A tyrosine on a helix of the target sits amid the antibody's heavy-chain loops, with a second tyrosine one turn along. The target is the FAD assembly factor SdhE from Alphaproteobacteria, and the binder is an antibody Fv. Every structure here, and every gain, loss or tie, is a computational estimate rather than a measurement.

Target sequence: MTSEKLSNRARRLIYQASYTGMKETDLLLGHFAKVHLPDLNDNELDDFEALLKVGDPIIYAWVMEKEPVPMHYNTRVFQLIKKFKKI

Starting design: VH: EVQLQQSGPGLVKPSQTLSLTCAISGDSISSEDSVWNWIRQSPSRGLEWLGRTGIGWFPNNDYAVSVKSRITINPDTSKNQFSLQLNSVTPEDTAVYYCARLHIYEEDNILHFGMDVWGQGTMVTVSS VL: QAVVTQPASVSGSPGQSITISCTGTSSDVLLLADASWYQQHPGKAPKLIIYEVSNRASGISYRFSGSKSGNTASLTISGLQAEDEANYYCSSRAYRSSFGGGTKVTVL

Modelled complex:
């Protein structure tokens, strides 16, 4: 009914998160992206894209709380990802 | 109608390179909605994903760890084809090889992924 | 090591419903969140029947349905017919793509 087209940016980030990382990161970030990226604003998409560029082993360590996340990556998007992990 | 037609030799000697080609009709190797894969199937290992192309705006290939040191997948935009090269084969590489399309579907603002079109398969035997 | 496991075989009589399970070997509940199912008749390529747990591929009968509970995806075939006799494979995105060992469905 309400067919909303994903932006090209959101589509590309969803694919990138789903198919270009390490196995644990692909599962978490890919499924997070499919659920949440359609509803993120441009600033939040910037934050998500920045996380993807950091590198999968590093992101995994932050999300699993094996390493503290640096302040500039501790965004609303990062907190949403951690909450998504517990679901 | 999208179809994948495979070609390549069915017999390869140990230590040589296995080389297969998948021709695409009804879609483009450069499509931003399609990812092109190679999968193989043997009685001992079942279905095994080997690797995939990227897509036009993100062209990085990805390969299974088990074959990453020996595999190359090459798109050929001029012929609308993509190839598989597997170096240094052994009898354990004997399998039916398939190419397959992973298609990206968008429905109601939701992105879906499905490996919806497969080639006919090529039986490759690695033997002296 | 297999990422997902399936029973080796399942049988049923014509008209019955059968269910094939696909269970992740790890406890990660996201392992099968995008599970797919393929049907393969002897000598043929696999055919996509269900993608992302419960979506039927184009042209696939409503007799085929998919579901997921926790770390297990399920394929149900209702109104079993002779032509449903085939091998069925589930897959997960884990390790870029992982397939189960397959389930032979026999129609009695």
């Amino acid at each position: 009914m309400t067919s909303e087209k994903l932006s090209n940016r959101a589509r590309r980030l969803i694919y990138q998160a789903s198919y270009t990382g390490m196995k644990e990161t692909d599962l978490l970030l890919g499924h997070f992206a499919k659920v949440h990226l359609p509803d993120l604003n441009d600033n939040e998409l910037d934050d998500f894209e920045a996380l993807l560029k950091v590198g999968d082993p590093i992101i995994y360590a932050w999300v699993m709380e094996k390493e503290p996340v640096p302040m500039h990556y501790n965004t609303r998007v990062f907190q949403l990802i951690k909450k998504f992990k517990k679901i | 109608e999208v179809q994948l037609q495979q070609s390549g030799p069915g017999l390869v000697k140990p230590s040589q390179t296995l080389s297969l080609t998948c021709a695409i009709s009804g879609d483009s190797i450069s499509s931003e909605d399609s990812v092109w894969n190679w999968i193989r199937q043997s009685p001992s290992r079942g279905l095994e994903w080997l690797g995939r192309t990227g897509i036009g705006w993100f062209p990085n290939n990805d390969y299974a760890v088990s074959v990453k040191s020996r595999i190359t997948i090459n798109p050929d935009t001029s012929k609308n084809q993509f190839s598989l090269q597997l170096n240094s084969v052994t009898p354990e590489d004997t399998a039916v090889y398939y190419c397959a399309r992973l298609h990206i579907y968008e429905e109601d603002n939701i992105l879906h992924f499905g490996m919806d079109v497969w080639g006919q398969g090529t039986m490759v035997t690695v033997s002296s | 090591q297999a990422v997902v496991t399936q029973p080796a075989s399942v049988s049923g009589s014509p008209g019955q419903s059968i269910t094939i399970s696909c269970t992740g070997t790890s406890s990660d509940v996201l392992l099968l969140a995008d599970a797919s199912w393929y049907q393969q008749h002897p000598g043929k390529a696999p055919k996509l029947i269900i993608y992302e747990v419960s979506n039927r591929a184009s042209g696939i009968s409503y007799r085929f349905s998919g579901s997921k509970s926790g770390n297990t995806a399920s394929l149900t075939i209702s109104g079993l017919q002779a032509e449903d006799e085939a091998n069925y494979y589930c897959s997960s995105r884990a390790y870029r793509s992982s397939f189960g060992g397959g389930t032979k469905v026999t129609v009695l």

Numbering runs sequentially along each chain. Binder residues are marked heavy or light, and unmarked residues, such as those tyrosines, Y15 and Y19, belong to the target. Each trial edits the best design so far, called the parent.

## Trial 1: light D34E

Problem: Is light D34E bad news for predicted binding?

Solution: Yes, it is bad news, and the parent stays. Light D34, in CDR-L1, rests against H31. Glutamate keeps the charge and adds a carbon, yet the complex can no longer be modelled with confidence. The extra length may fit poorly, though no contacts are available to show it.

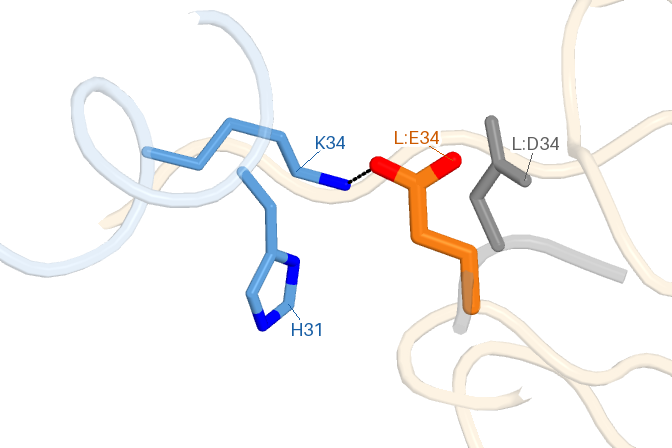
Light D34E near H31 and K34, with the old side chain gray, the new one orange and target residues blue. These views use one predicted model apiece and draw its polar contacts as dashes; only those that persist from model to model count as bonds in the text.

## Trial 2: heavy I104Y/I110M, light R96Q

Problem: Gain, loss or no change from heavy I104Y/I110M with light R96Q?

Solution: A large predicted loss, so the parent stands. In CDR-H3, heavy I104 only grazes R11 and Y15, and heavy I110 grazes L6. Light R96, in CDR-L3, hydrogen-bonds to the G21 backbone and forms a salt bridge with D26, which neutral glutamine cannot do. That may matter, but the new placement is uncertain and the edits cannot be separated.

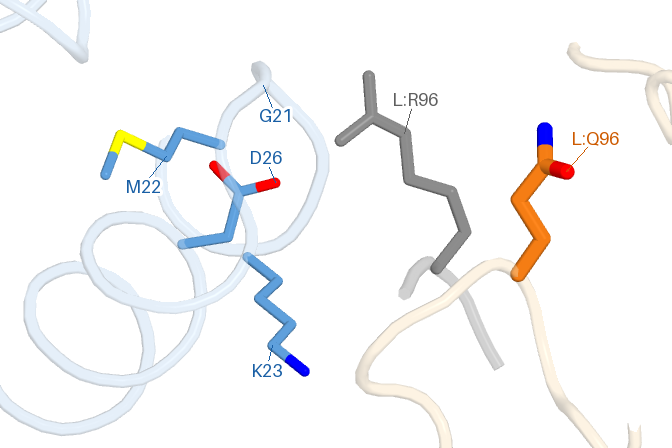
Light R96Q beside G21, K23 and D26.

## Trial 3: heavy N109R

Problem: Would heavy N109R tighten or loosen the modelled grip?

Solution: Tighten it, and this design becomes the parent. Heavy N109, in CDR-H3, lies against E4 and L6 and hydrogen-bonds to their backbones. Arginine gives up those bonds but keeps the packing, adds K5, and reaches another target loop. There it touches P38, hydrogen-bonds to its backbone and forms a salt bridge with D39. Length and positive charge together probably explain the gain.

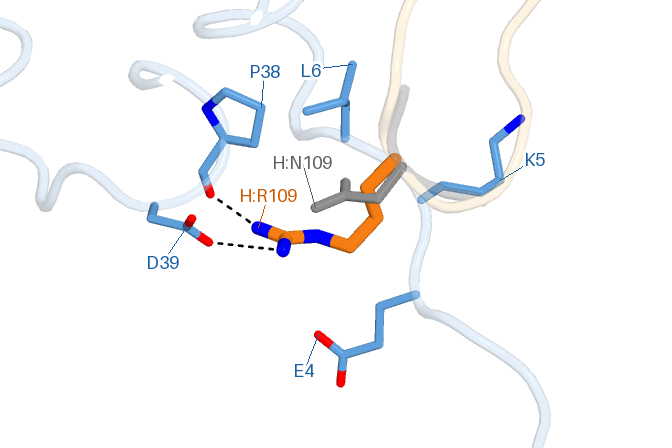
Heavy N109R among E4, K5, L6, P38 and D39.

## Trial 4: heavy F58E

Problem: Does heavy F58E spell trouble for predicted binding?

Solution: No, it is neither good nor bad, and it is not kept. Heavy F58, in CDR-H2, leans on Y15 and Q16, whereas glutamate finds no lasting partner. Other contacts reshuffle, with light R93 settling against S18 and Y19 as heavy R52 leaves Y19. The aromatic ring appears dispensable.

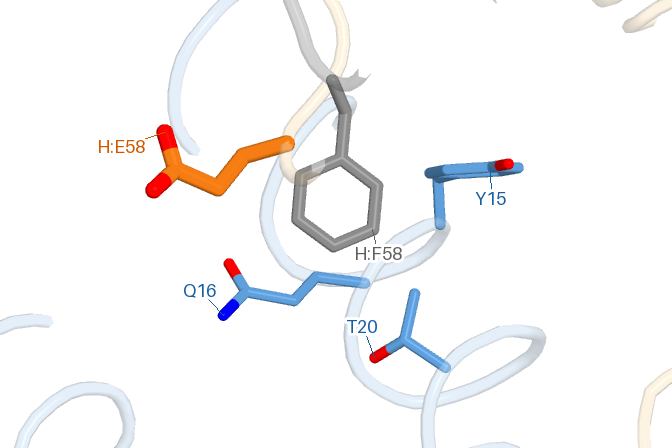
Heavy F58E near Y15, Q16 and T20.

## Trial 5: heavy D33N, light V29Y/L30K

Problem: Do heavy D33N and light V29Y/L30K bring a gain, a loss or no change?

Solution: A predicted loss, and the parent remains. In CDR-H1, the salt bridge from heavy D33 to R11 becomes a neutral hydrogen bond. In CDR-L1, light V29 brushes I87, while tyrosine holds no stable contact. Light L30 covers L27, L28, H31 and F84, but lysine keeps only F84. Either the lost charge pair or the thinner hydrophobic packing could be responsible.

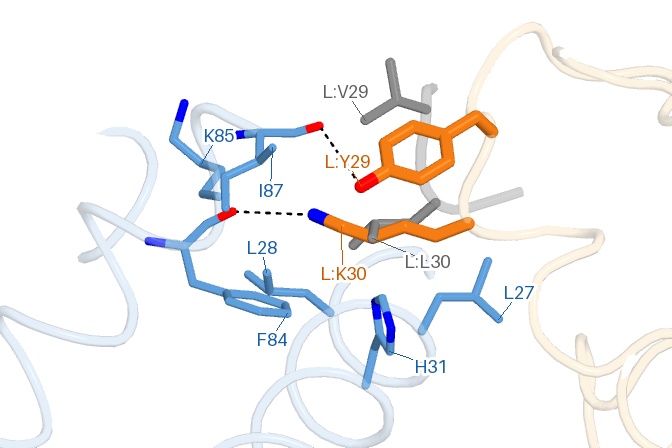
Light L30K and V29Y near L27, L28, H31, F84 and I87.

## Trial 6: heavy G54H/F58E, light Y95W

Problem: Would heavy G54H/F58E with light Y95W tighten or loosen the predicted hold?

Solution: Tighten it, and all three edits pass into the new parent. Heavy H54, in CDR-H2, only skims Y15, as the glycine does. Heavy E58 trades packing on Y15 and Q16 for a hydrogen bond to Q16 involving backbone. In CDR-L3, light Y95 contacts S18 and Y19, whereas tryptophan lies against K23, whose long carbon chain suits a broad ring. Heavy W57 also gains contact with R11, though heavy E32 loses its salt bridge to R12. Heavy F58E alone is neutral, so the benefit probably involves the other edits or the combination.

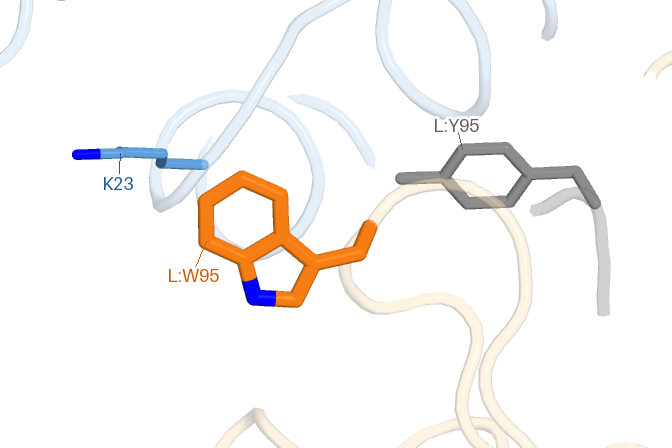
Light Y95W beside K23, with the old binder laid onto the new pose.

## Trial 7: heavy R109D

Problem: Is heavy R109D bad news for computed binding?

Solution: Yes, and the parent is retained. Aspartate touches E4 and hydrogen-bonds to its backbone, but loses the arginine's contacts with L6, P38 and D39. A short, negative side chain seems poorly matched to a patch bearing the acids E4 and D39.

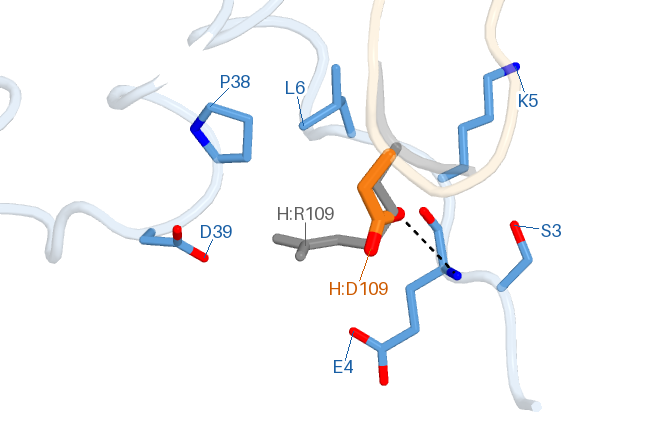
Heavy R109D near E4, L6, P38 and D39.

## Trial 8: heavy L111D

Problem: Gain, loss or no change from heavy L111D?

Solution: A predicted loss, so leucine stays. Heavy L111, in CDR-H3, nestles against L6, R11 and I14. Aspartate instead forms a salt bridge with K34, the binder shifts, and heavy E106 loses its hold on K5 and L6. The new charge pair apparently cannot replace the hydrophobic packing.

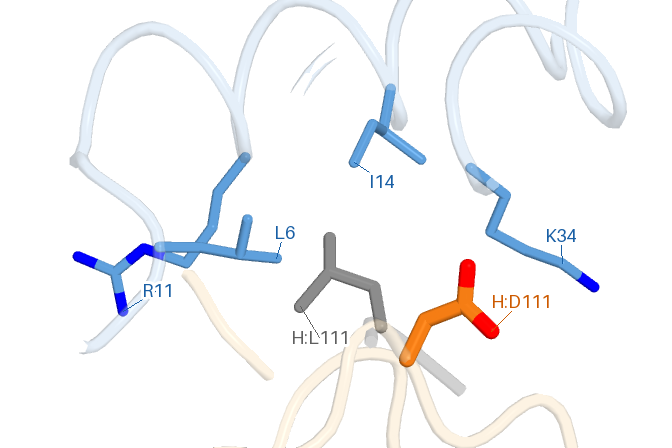
Heavy L111D with L6, R11, I14 and K34.

## Trial 9: heavy W57K/L111P, light D34N

Problem: Would heavy W57K/L111P with light D34N tighten or loosen the grip?

Solution: Loosen it greatly, by prediction, and the edits are dropped. In the parent, heavy W57 of CDR-H2 spreads over R11, R12 and Y15, heavy L111 meets L6, R11 and I14, and light D34 just reaches H31. No reliable arrangement emerges for the variant. Lysine may be repelled by the arginines and proline may distort CDR-H3, but neither effect is isolated.

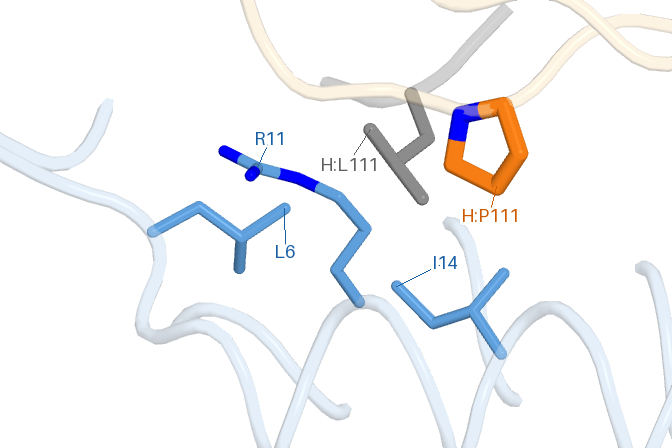
Heavy L111P near L6, R11 and I14.

## Trial 10: heavy L102Q, light L30V/D34E

Problem: Are heavy L102Q and light L30V/D34E bad news for predicted binding?

Solution: Yes, very bad news, and the parent holds. In CDR-H3, heavy L102Q swaps packing on Y19 for a hydrogen bond to it. Light V30 keeps L27 and H31 but loses L28. Light D34E exchanges a faint touch on H31 for a salt bridge with K34, and heavy F113 parts from I14. The new polar contacts seem not to repay the lost packing, although light D34E, unfavorable alone in trial 1, may also contribute.

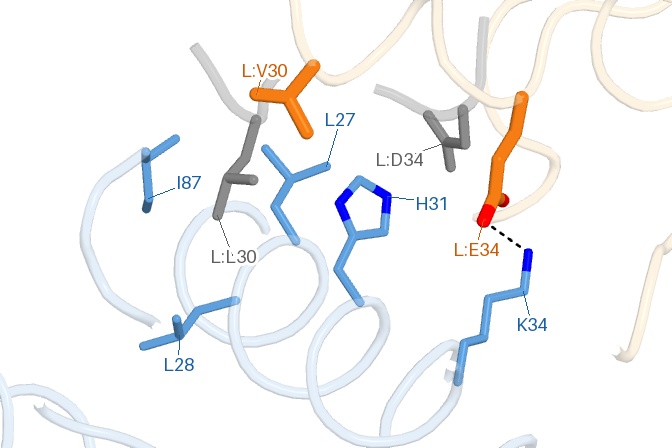
Light L30V and D34E near L27, L28, H31 and K34.

## Trial 11: heavy R109N

Problem: Does heavy R109N give a gain, a loss or no change?

Solution: A predicted loss, so arginine remains. The original asparagine touches L6 and hydrogen-bonds to the E4 backbone, but falls short of P38 and D39. Both asparagine and aspartate forfeit that loop, which suggests that reaching it is the arginine's advantage.

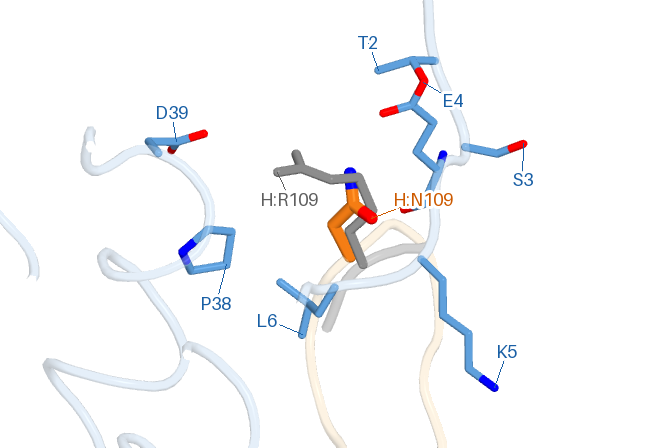
Heavy R109N with E4, L6, P38 and D39.

## Trial 12: heavy P59D/R109A/F113M

Problem: Would heavy P59D/R109A/F113M tighten or loosen the modelled hold?

Solution: Loosen it sharply, and nothing is carried forward. Heavy P59, in CDR-H2, has no regular target partner, but heavy R109 reaches P38 and D39, and heavy F113, in CDR-H3, sits among I14, Y15, Y19 and K34. The variant's position on the target is unresolved. Alanine cannot span to D39 and methionine lacks a ring to set against the tyrosines, so several causes are plausible.

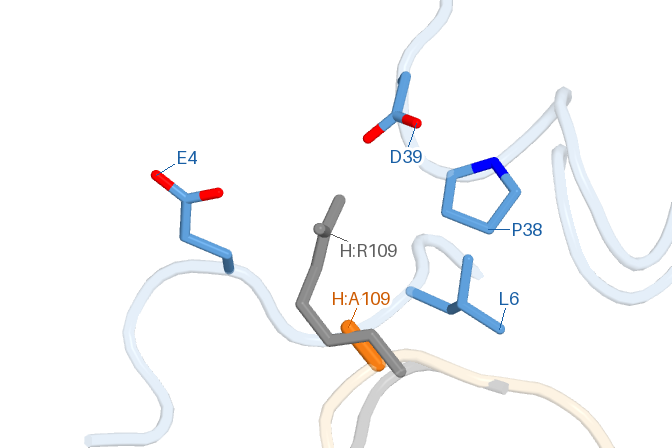
Heavy R109A near E4, L6, P38 and D39.

## Trial 13: heavy V35F

Problem: Does heavy V35F bode ill for predicted binding?

Solution: Yes, and valine stays. At this CDR-H1 position both side chains press on Y15. With phenylalanine, heavy F113 loses I14, while heavy P59 gains contact with Y15 and light R93 pairs with D26. The larger ring may crowd its neighbors, but these mixed changes give no clear explanation.

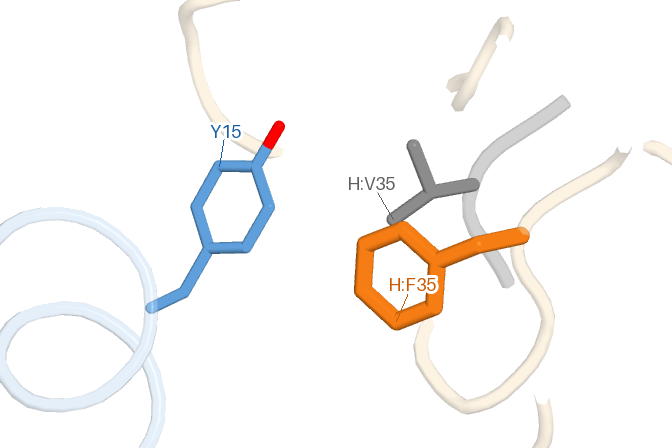
Heavy V35F against Y15.

## Trial 14: heavy V35Y/L111E, light W95Y

Problem: Gain, loss or no change from heavy V35Y/L111E with light W95Y?

Solution: A large predicted loss, leaving the parent in place. The original side chains rest on Y15 (heavy V35), on L6, R11 and I14 (heavy L111), and on K23 (light W95). Their replacements cannot be placed dependably. A ring at heavy 35 and an acid at heavy 111 echo trials 13 and 8, though each edit's share here is unknown.

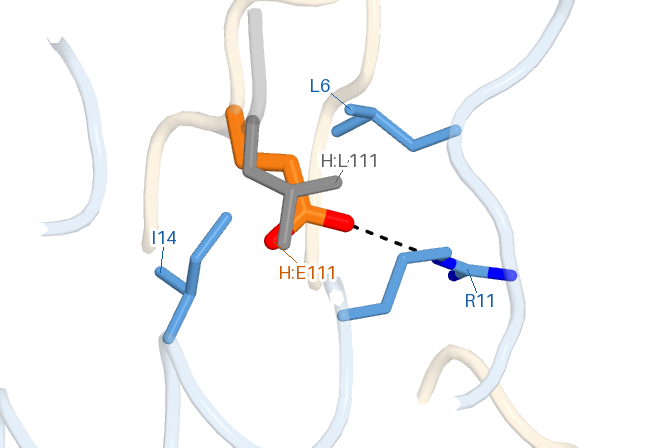
Heavy L111E near L6, R11 and I14.

## Trial 15: heavy E106K

Problem: Would heavy E106K tighten or loosen the computed grip?

Solution: Loosen it, so glutamate is kept. Heavy E106, in CDR-H3, lies along K5 and L6, hydrogen-bonds to the L6 backbone and forms a salt bridge with R11. Lysine makes no persistent contact, probably because it brings positive charge toward K5 and R11. Heavy E32 picks up a salt bridge with R11, evidently without making up the difference.

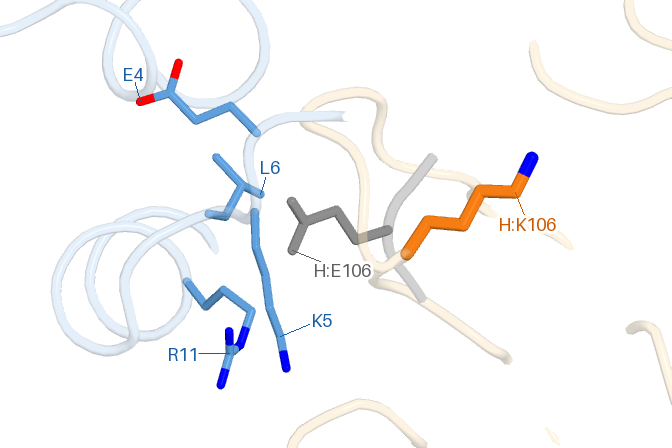
Heavy E106K near K5, L6 and R11.

## Trial 16: heavy L111M

Problem: Is heavy L111M bad news for predicted binding?

Solution: No, neither good nor bad, and the parent continues. Methionine preserves the leucine's packing on L6, R11 and I14, and adds a hydrogen bond to K34 involving backbone. Unlike aspartate, it is hydrophobic and close to leucine in size, which seems to be what this spot requires.

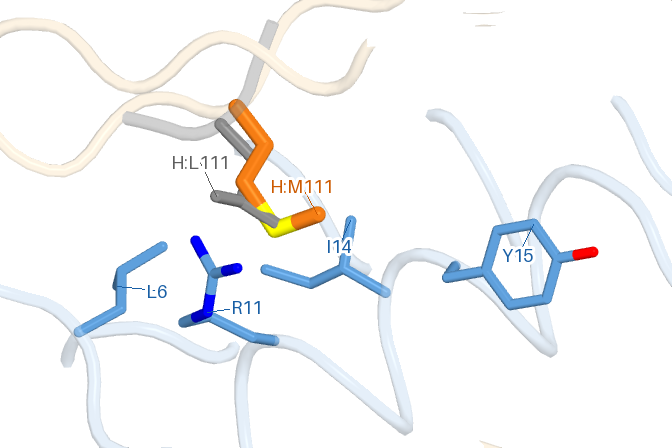
Heavy L111M against L6, R11 and I14.

## Trial 17: heavy E106L

Problem: Is heavy E106L a gain, a loss or no change?

Solution: A predicted loss, and the edit is set aside. Leucine still touches L6, but the K5 contact, the backbone hydrogen bond and the R11 salt bridge disappear. Since a neutral replacement loses ground just as a positive one does, the carboxylate itself probably matters.

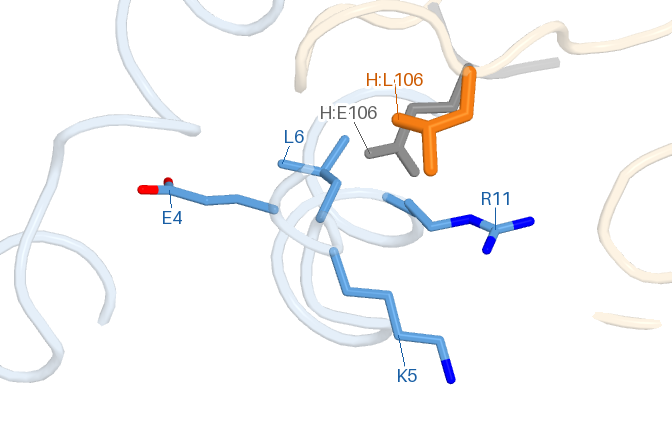
Heavy E106L beside K5, L6 and R11.

## The resulting design

The best design comes from trial 6 and carries heavy G54H/F58E/N109R and light Y95W. It is predicted to bind far better than the start, with moderate confidence in the modelled interface.

Final design: VH: EVQLQQSGPGLVKPSQTLSLTCAISGDSISSEDSVWNWIRQSPSRGLEWLGRTHIGWEPNNDYAVSVKSRITINPDTSKNQFSLQLNSVTPEDTAVYYCARLHIYEEDRILHFGMDVWGQGTMVTVSS VL: QAVVTQPASVSGSPGQSITISCTGTSSDVLLLADASWYQQHPGKAPKLIIYEVSNRASGISYRFSGSKSGNTASLTISGLQAEDEANYYCSSRAWRSSFGGGTKVTVL

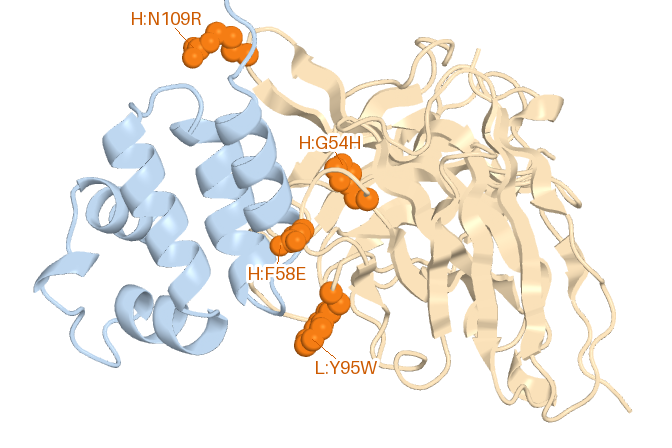
The whole final complex, with the target pale blue, the binder pale orange and side chains that differ from the start as orange spheres.

## What the target wants

The predictions favor a CDR-H3 that matches charge and shape closely: an acid at heavy 106 for R11 and the L6 backbone, a long, positive arginine at heavy 109 for P38 and D39, and leucine or methionine at heavy 111 for L6 and I14. Around Y15, they prefer compact valine at heavy 35, while heavy 58 needs no ring.

Other features are supported only by contacts and combined edits. Heavy W57, L102 and F113 supply aromatic and hydrophobic surface around the tyrosines, and heavy D33 pairs with R11. Light L30 covers L27 and L28, light W95 lies on K23, and light R96 bonds to the G21 backbone.

The predictions argue against lysine or leucine at heavy 106, short side chains at heavy 109, an acid at heavy 111, a bulky ring at heavy 35 and glutamate at light 34. On this surface, a new salt bridge is not expected to rescue a design that gives up hydrophobic packing.